# Reshaping a minibinder against a Mop domain-containing protein

The starting design was an 88-residue helical minibinder that laid its first helix across the strands of a Mop domain-containing protein from the Bacteroidota/Chlorobiota group. All structures and changes in binding described here were computed, and none was checked by experiment.

Target sequence: MNILTGTITQIQQSGAILLVDIDVNGQNFSALLIESAIRPDWLQKSNEIDLVFKETEVSLAKKMSGLISLRNRMQCKVIQVERGELLSKITMQFQQQIISSAITTRAVDSLQIVVGDSVEAMVKSNEISVMKTKKLT

Starting binder: GNGPLTELERIAVGQFDRMLEYLAGYPPSERAEAFVENFELQALAYQKNQEAYRAFLATLSEEERKAVAKAERRALRIVREKERRRRQ

Backbone model:
């Protein structure tokens, strides 16, 4: 599980759909959420929250150009590659934090991912959740 | 509804699953409070998942429901056996 702490900058709503914009140290993120019972008091503009996303939902790109629909894009440096036979775990530094991606070992090989590489990590807005932050301040 | 999950319902199920994994990172003594604080946003996803399973079972004959129940029991025995081996 990847966890980043950020600040809500905007919430837009259409029916049960919420689009939450979050700032993580100058990097913009978006989470597409479904509001079920009620909107909790902590889900407000200017509040600190935790962004959560699974390692298996993180896509990696190397030397990508052009346009892509993925909104959550993180410039990362590869610090560890844990190679499995079919599935590999890539550990990366993003800003002052550590995140991971779980991708096929075939993808690691075809992208030639090694320690020290610069990669772009990407997560779809509907694959990120927001949680009440674990109290740190 | 009583049918397959809509695209929005699939998104909500993902939210609930991520919430459970996030809560597992809390100390045991804090998990109940963290659950209460985060669950209300996501309660519909939990309900819709249960409704979808019940709706699927309702499409089956009594014999087909028995076959599903047998498969569930077999799978659960396999899971329990794998967990027992890990403790050794």
């Amino acid at each position: 599980m990847n966890i980043l702490t950020g600040t809500i900058t905007q919430i837009q709503q259409s029916g049960a759909i919420l689009l939450v914009d979050i700032d993580v140290n100058g990097q913009n993120f978006s989470a597409l959420l479904i509001e079920s019972a009620i909107r909790p008091d902590w889900l407000q503009k200017s509040n600190e929250i935790d962004l959560v996303f699974k390692e298996t939902e993180v896509s990696l790109a190397k030397k990508m150009s052009g346009l892509i629909s993925l909104r959550n894009r993180m410039q990362c440096k590869v610090i560890q590659v844990e190679r499995g036979e079919l599935l590999s775990k890539i550990t990366m530094q993003f800003q002052q934090q550590i995140i991971s991606s779980a991708i096929t070992t075939r993808a690691v090989d075809s992208l030639q991912i090694v320690v020290g590489d610069s990669v772009e990590a990407m997560v779809k807005s509907n694959e990120i959740s927001v949680m009440k932050t674990k109290k740190l301040t | 509804g009583n049918g397959p999950l809509t695209e929005l319902e699939r998104i909500a199920v993902g939210q609930f699953d991520r919430m459970l994994e996030y809560l597992a990172g809390y100390p045991p003594s804090e998990r109940a409070e963290a659950f209460v604080e985060n669950f209300e946003l996501q309660a519909l996803a939990y309900q819709k998942n249960q409704e979808a399973y019940r709706a699927f079972l309702a499409t089956l004959s009594e014999e087909e429901r028995k076959a599903v129940a047998k498969a569930e029991r077999r799978a659960l025995r396999i899971v329990r056996e794998k967990e027992r081996r890990r403790r050794q």

Along helix 1, binder residues L8, I11, A12 and Q15 gathered around target I34, while R18 and Y22 reached toward target V52. Farther along the binder, E37 and N38 met target K132, and L41 formed backbone hydrogen bonds with target S36.

## Trial 1: A12I+E21K+Y26R+E40A

Binder A12 touched target I34, E21 met target M1, Y26 rested against target K134, and E40 grazed target S36 and I38. Where these substitutions were made, predicted affinity fell sharply, so the start remained the working design.

The variant could not be placed reliably, leaving no contacts to interpret. Its added positive charge may have been unwelcome near the target's lysines.

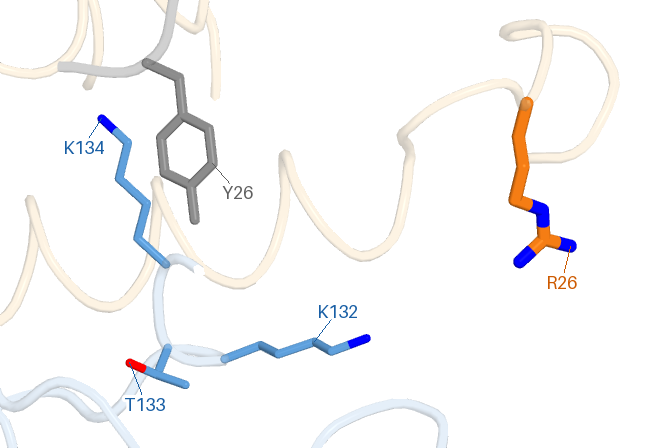
Y26R overlaid on the earlier pose near target K132, T133 and K134, with the old side chain gray, the new one orange and target residues blue. The close-ups each come from a single predicted structure, whose polar contacts are dashed; only those that persist from model to model count as bonds in the text.

## Trial 2: Q15I+M19N

Binder Q15 lay against target L33 and hydrogen-bonded to the I34 backbone, while M19 touched target M131. Once both were replaced, the binder was predicted to bind more loosely, and the pair was dropped.

The resulting pose was uncertain. Isoleucine cannot make glutamine's side-chain hydrogen bonds, and asparagine is a polar partner for methionine, so either could have hurt.

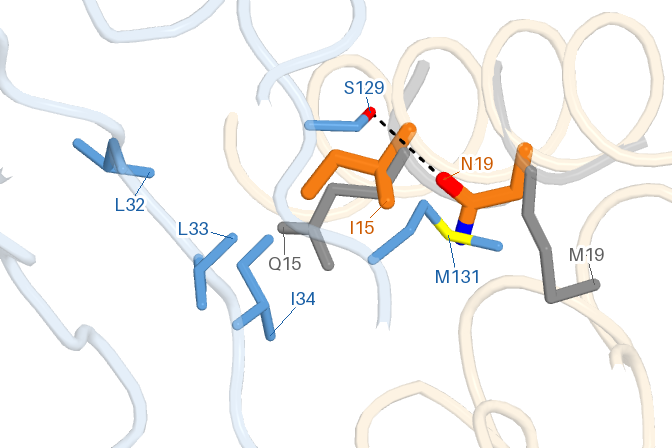
Q15I+M19N beside target L33, I34 and M131.

## Trial 3: L8E+M19L+E21D+Q42N

Binder L8 contacted target I17 and I34, M19 met target M131, E21 hydrogen-bonded to the target's M1 backbone, and Q42 brushed target S36 and M131. Predicted binding, given these substitutions, rose, and this became the working design.

E8 kept target I34 and L19 kept M131. D21 formed a salt bridge with target K54, and N42 hydrogen-bonded to the target's V130 backbone. Elsewhere, binder R18 paired with target E127. The new polar contacts may have helped, although no substitution could be credited alone.

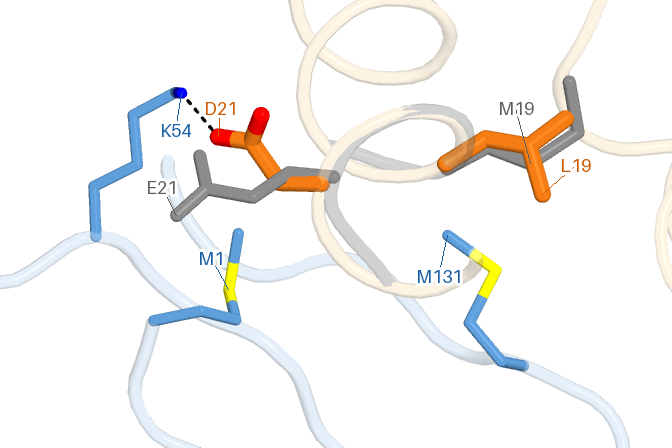
E21D+M19L with target M1, K54 and M131.

## Trial 4: A12I+I78V

Binder A12 sat against target I34, and I78, in helix 5, against target A37 and I38. As a result of these substitutions, computed affinity decreased, and neither was kept.

Both new residues retained those partners, but binder R18 lost its salt bridge and N42 lost its hold on target V130 and M131. Altered side-chain sizes may have shifted the binder's seating.

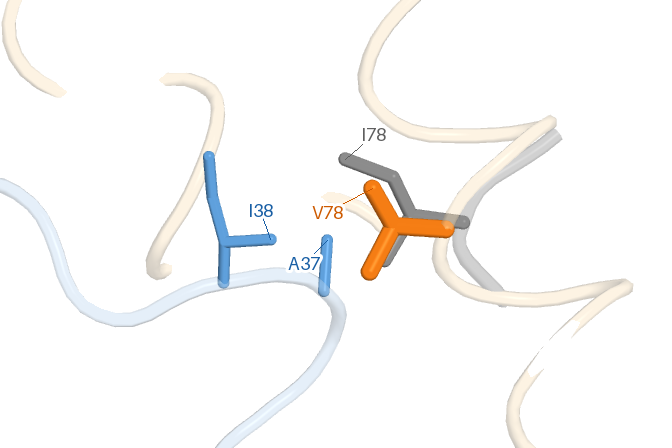
I78V beside target A37 and I38.

## Trial 5: A52G+V79F

Binder A52, in helix 4, had no lasting target contact, while V79, in helix 5, touched target A37. Where the pair was introduced, modelled affinity climbed, and both entered the working design.

G52 stayed out of contact, F79 only skimmed target S36, and binder N42 lost a hydrogen bond. These contacts did not explain the gain.

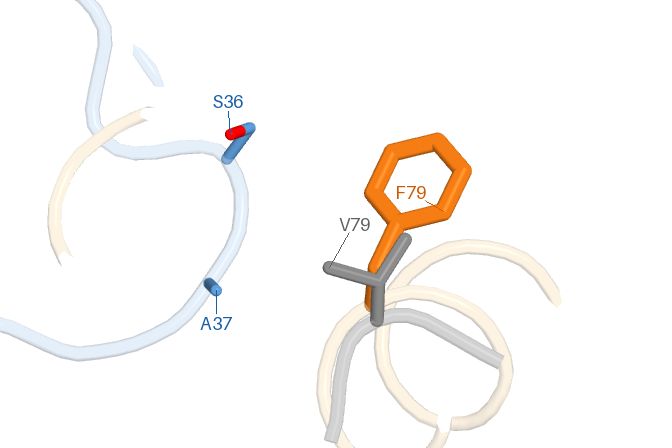
V79F near target S36 and A37.

## Trial 6: A12V+R18F+L19F+D21Q

Binder R18 lay against target V52, K54 and E127 and hydrogen-bonded to N126 and S129. A12 touched target I34, L19 met target M131, and D21 paired with target K54. With all four replaced, the binder was expected to bind far more loosely, and the variant was discarded.

No dependable pose emerged. Phenylalanine cannot supply arginine's hydrogen bonds, a plausible cause, though extra bulk at positions 12 and 19 could also have interfered.

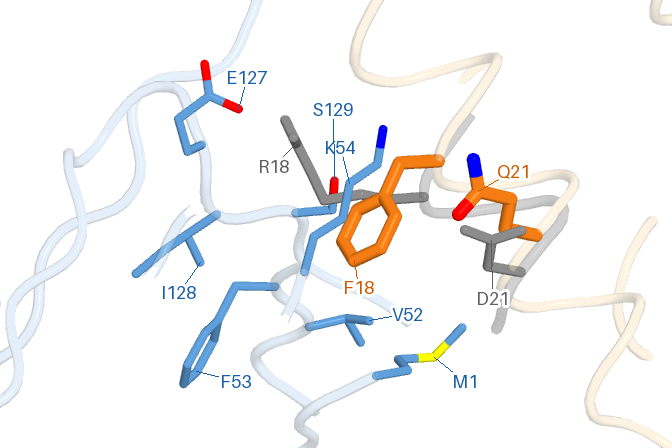
R18F+D21Q among target M1, V52, K54, E127 and S129.

## Trial 7: I11V+Y22S

Binder I11 touched target I34 and N126. Y22 covered target I3, V52 and M131 and hydrogen-bonded to D50 and the K132 backbone. Predicted binding, given the smaller residues, dropped, so the working design stood.

V11 retained only target I34, and S22 only M131. Serine was probably too short to replace tyrosine's ring and distant hydroxyl, although I11V may have contributed.

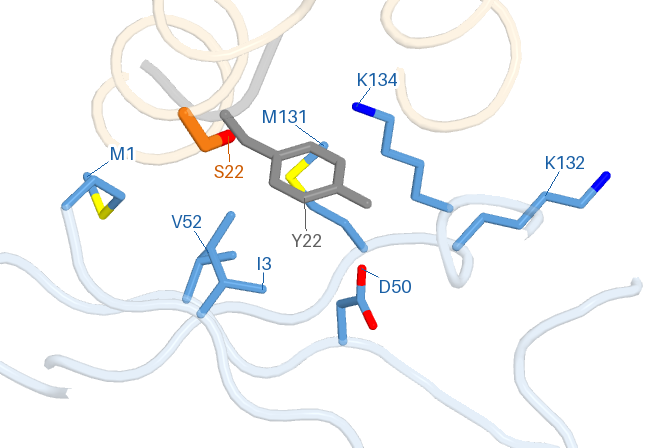
Y22S with target I3, D50, V52, M131 and K132.

## Trial 8: A55R

Binder A55, in helix 4, made no consistent contact with the target. As a result of A55R, predicted affinity increased, and the arginine was carried forward.

R55 made no consistent contact either, though binder N42 regained its hydrogen bond to target V130. Any benefit was presumably indirect, perhaps through the binder's fold or overall charge.

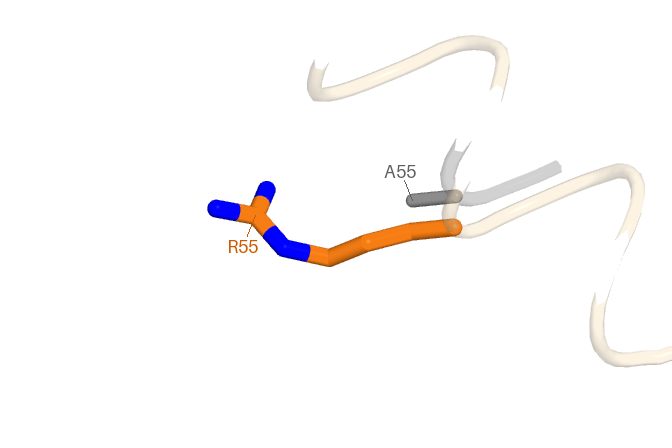
A55R, with no target residue near enough to show.

## Trial 9: D21R

In the working design, binder D21 rested against target M1. Where D21R was made, computed affinity was essentially preserved, and aspartate stayed.

R21 touched target M1 and K54, bringing like charges together, while binder D17 gained a salt bridge to K54. That pairing may have offset the repulsion.

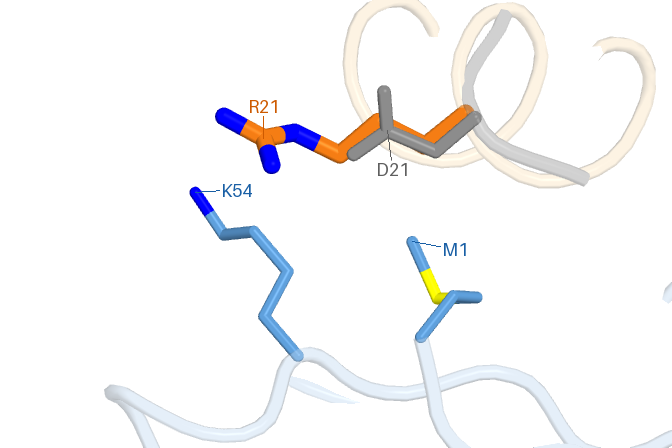
D21R next to target M1 and K54.

## Trial 10: I78D

Binder I78 leaned on target A37 and I38. Once aspartate took its place, the binder was predicted to bind much more loosely, so isoleucine was retained.

D78 made no sustained target contact, and binder E40 lost touch with target I38. A short, charged side chain probably suited these nonpolar loop residues poorly, since shielding a carboxylate from water is costly.

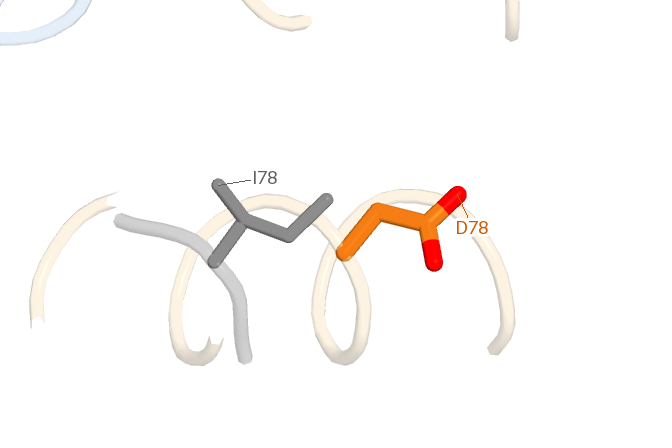
I78D, with the old binder overlaid on the new pose and no target residue near enough to show.

## Trial 11: Y22L+L44N

Binder Y22 spanned target I3, V52 and M131 and hydrogen-bonded to D50 and K132, while L44, in helix 3, touched target S36. Modelled binding, given this pair, dropped, and both were set aside.

L22 preserved the hydrophobic contacts but lost the hydrogen bonds, and N44 still met target S36. Hydrophobic bulk alone may not suffice at position 22, though binder L41 also lost contact with target W42 and L43.

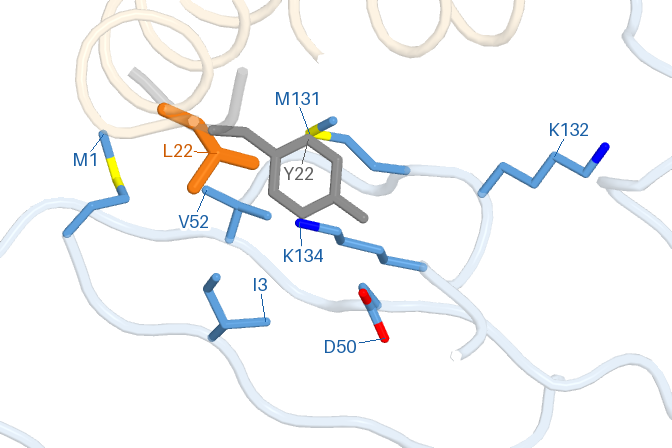
Y22L facing target I3, D50, V52 and M131.

## Trial 12: A45G+V68M

Neither binder A45, in helix 3, nor V68, in helix 5, regularly touched the target. As a result of these substitutions, predicted affinity increased, and both joined the working design.

The new residues also stayed off the interface. Binder Q15, D17 and E40 gained contacts with target I34, K54 and P40, respectively, while binder L41 and N42 lost some. A subtle repositioning was possible, but the cause remained unclear.

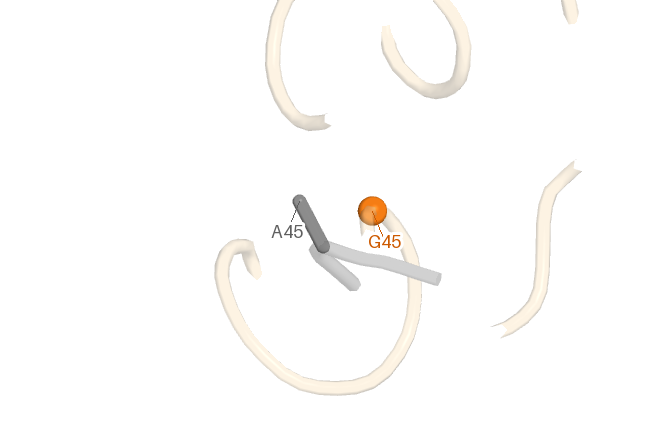
A45G, with no target residue within drawing range.

## Trial 13: A12F+N38Q+E40D+L41T

Binder A12 touched target I34, N38 met target M131 and K132, E40 lay against target I38 and P40, and L41 also met P40. Where all four were changed, computed affinity fell steeply, and the variant was rejected.

The new residues kept most of those partners. However, binder A43 and L44 lost backbone hydrogen bonds to target S36, even as D40 gained one, and binder E83 lost target A37. This suggested a poorer fit along that target loop.

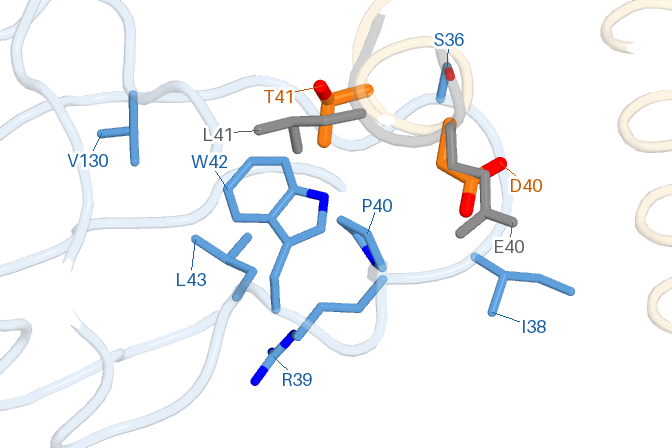
L41T+E40D beside target S36, I38, P40 and W42.

## Trial 14: R18H+L44T

Binder R18 formed a salt bridge with target E57 and hydrogen bonds with N126 and S129, while the L44 backbone bonded to target S36. Once both were swapped, the binder was predicted to bind about as before, and the working design was unchanged.

H18 hydrogen-bonded to target E57 and S129, apparently covering much of arginine's role. T44 only grazed target S36, but binder E40 picked up a backbone hydrogen bond there.

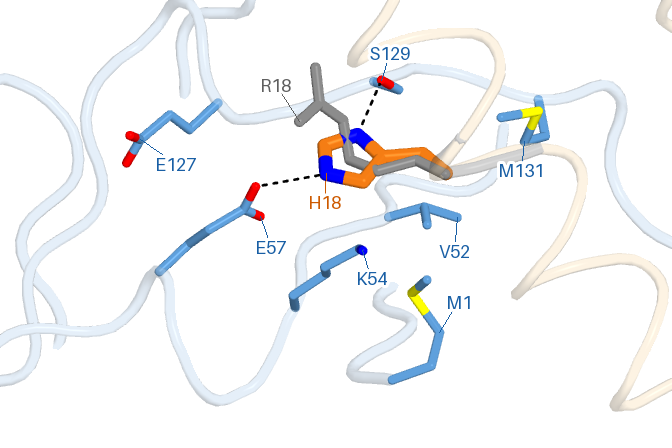
R18H among target V52, K54, E57, E127 and S129.

## Trial 15: D17A

Binder D17 formed a salt bridge with target K54. Predicted binding, given D17A, stayed roughly level, and the substitution was not adopted.

A17 scarcely reached the lysine. The bridge seemed dispensable, perhaps because binder D21 also paired with target K54.

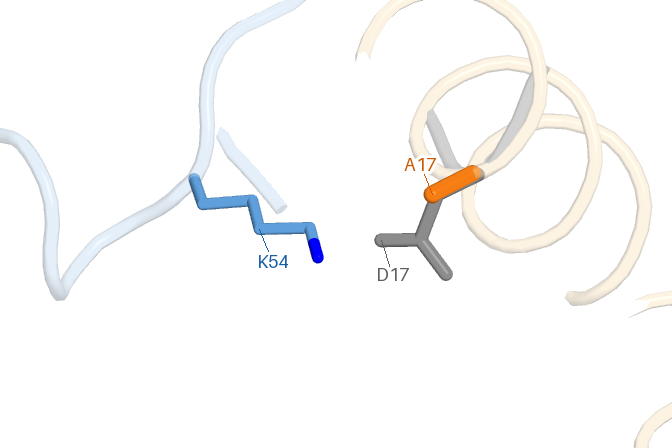
D17A near target K54.

## Trial 16: D21E+E83A

Binder D21 contacted target M1 and K54, and E83, in helix 5, lay against target A37 and I38. After these substitutions, modelled affinity held about steady, and neither was carried forward.

E21 traded the salt bridge for a hydrogen bond to the target's M1 backbone, while A83 merely brushed target I38. The lost contacts were probably minor or compensated.

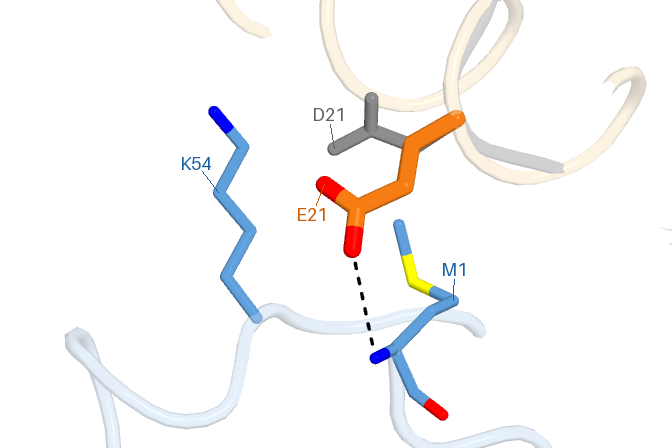
D21E with target M1 and K54.

## Trial 17: D21E

Binder D21, touching target M1 and paired with K54, was next changed alone. Where D21E was made, predicted affinity was largely preserved, and D21 remained.

E21 kept both interactions, suggesting that there was room for the extra methylene.

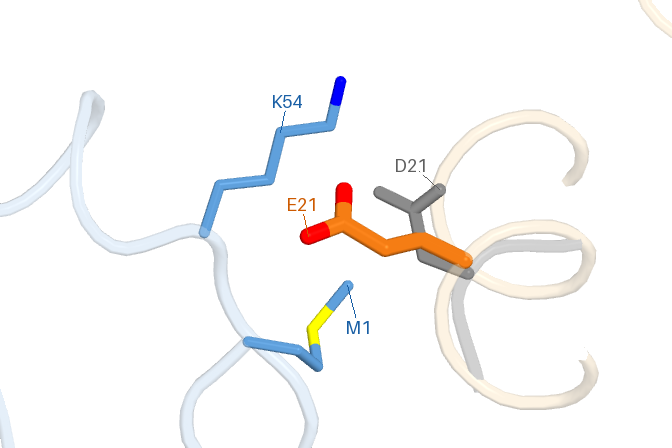
D21E alongside target M1 and K54.

## Trial 18: D17E

Binder D17 shared target K54 with D21. Once D17E was in place, the binder was expected to bind much as before, so the working design stood.

E17 kept its salt bridge while binder D21 lost its own, again suggesting that the lysine did not need two acidic partners.

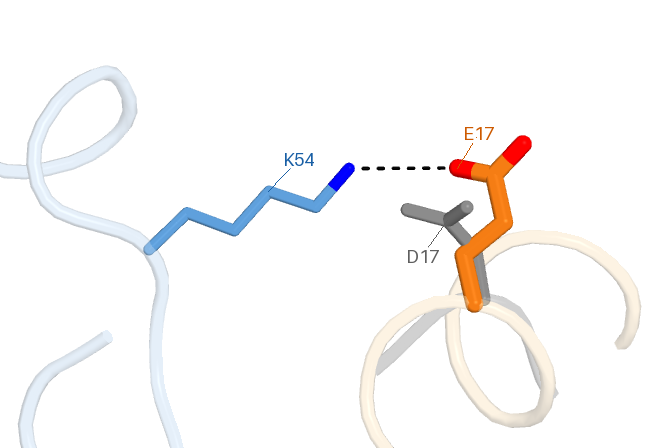
D17E beside target K54.

## The final design: L8E+M19L+E21D+Q42N+A45G+A52G+A55R+V68M+V79F

The best design emerged from trial 12 and included the substitutions from trials 3, 5 and 8. It was predicted to bind far better than the start, with a confidently modelled interface.

Final binder: GNGPLTEEERIAVGQFDRLLDYLAGYPPSERAEAFVENFELNALGYQKNQEGYRRFLATLSEEERKAMAKAERRALRIFREKERRRRQ

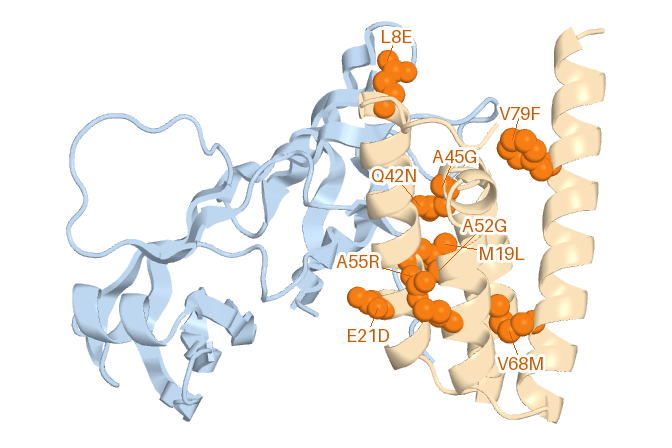
The final complex, with the target pale blue, the binder pale orange and side chains that differ from the start as orange spheres.

## What this target wants from a binder

The predictions favored an interface built on helix 1, with binder I11, a small A12 and a hydrogen-bonding Q15 around target I34, and a nonpolar residue at 19 against target M131. Position 18 appeared to need a side chain able both to make close contact and to hydrogen-bond, as arginine and histidine did. Tyrosine offered that combination at 22. Acids at 17 and 21 were individually replaceable.

Along the target loop from S36 to P40, the models favored backbone hydrogen bonds from binder A43 and L44, with nonpolar L41 and F79 nearby. They also favored isoleucine at 78, although it was not among the final direct contacts. Some predicted gains, such as A55R, came from outside the interface.

The clearest thing to avoid was aspartate at 78. Variants that enlarged A12, shrank Y22 or removed hydrogen bonding at 15 or 18 were also disfavored, though those substitutions always came with others.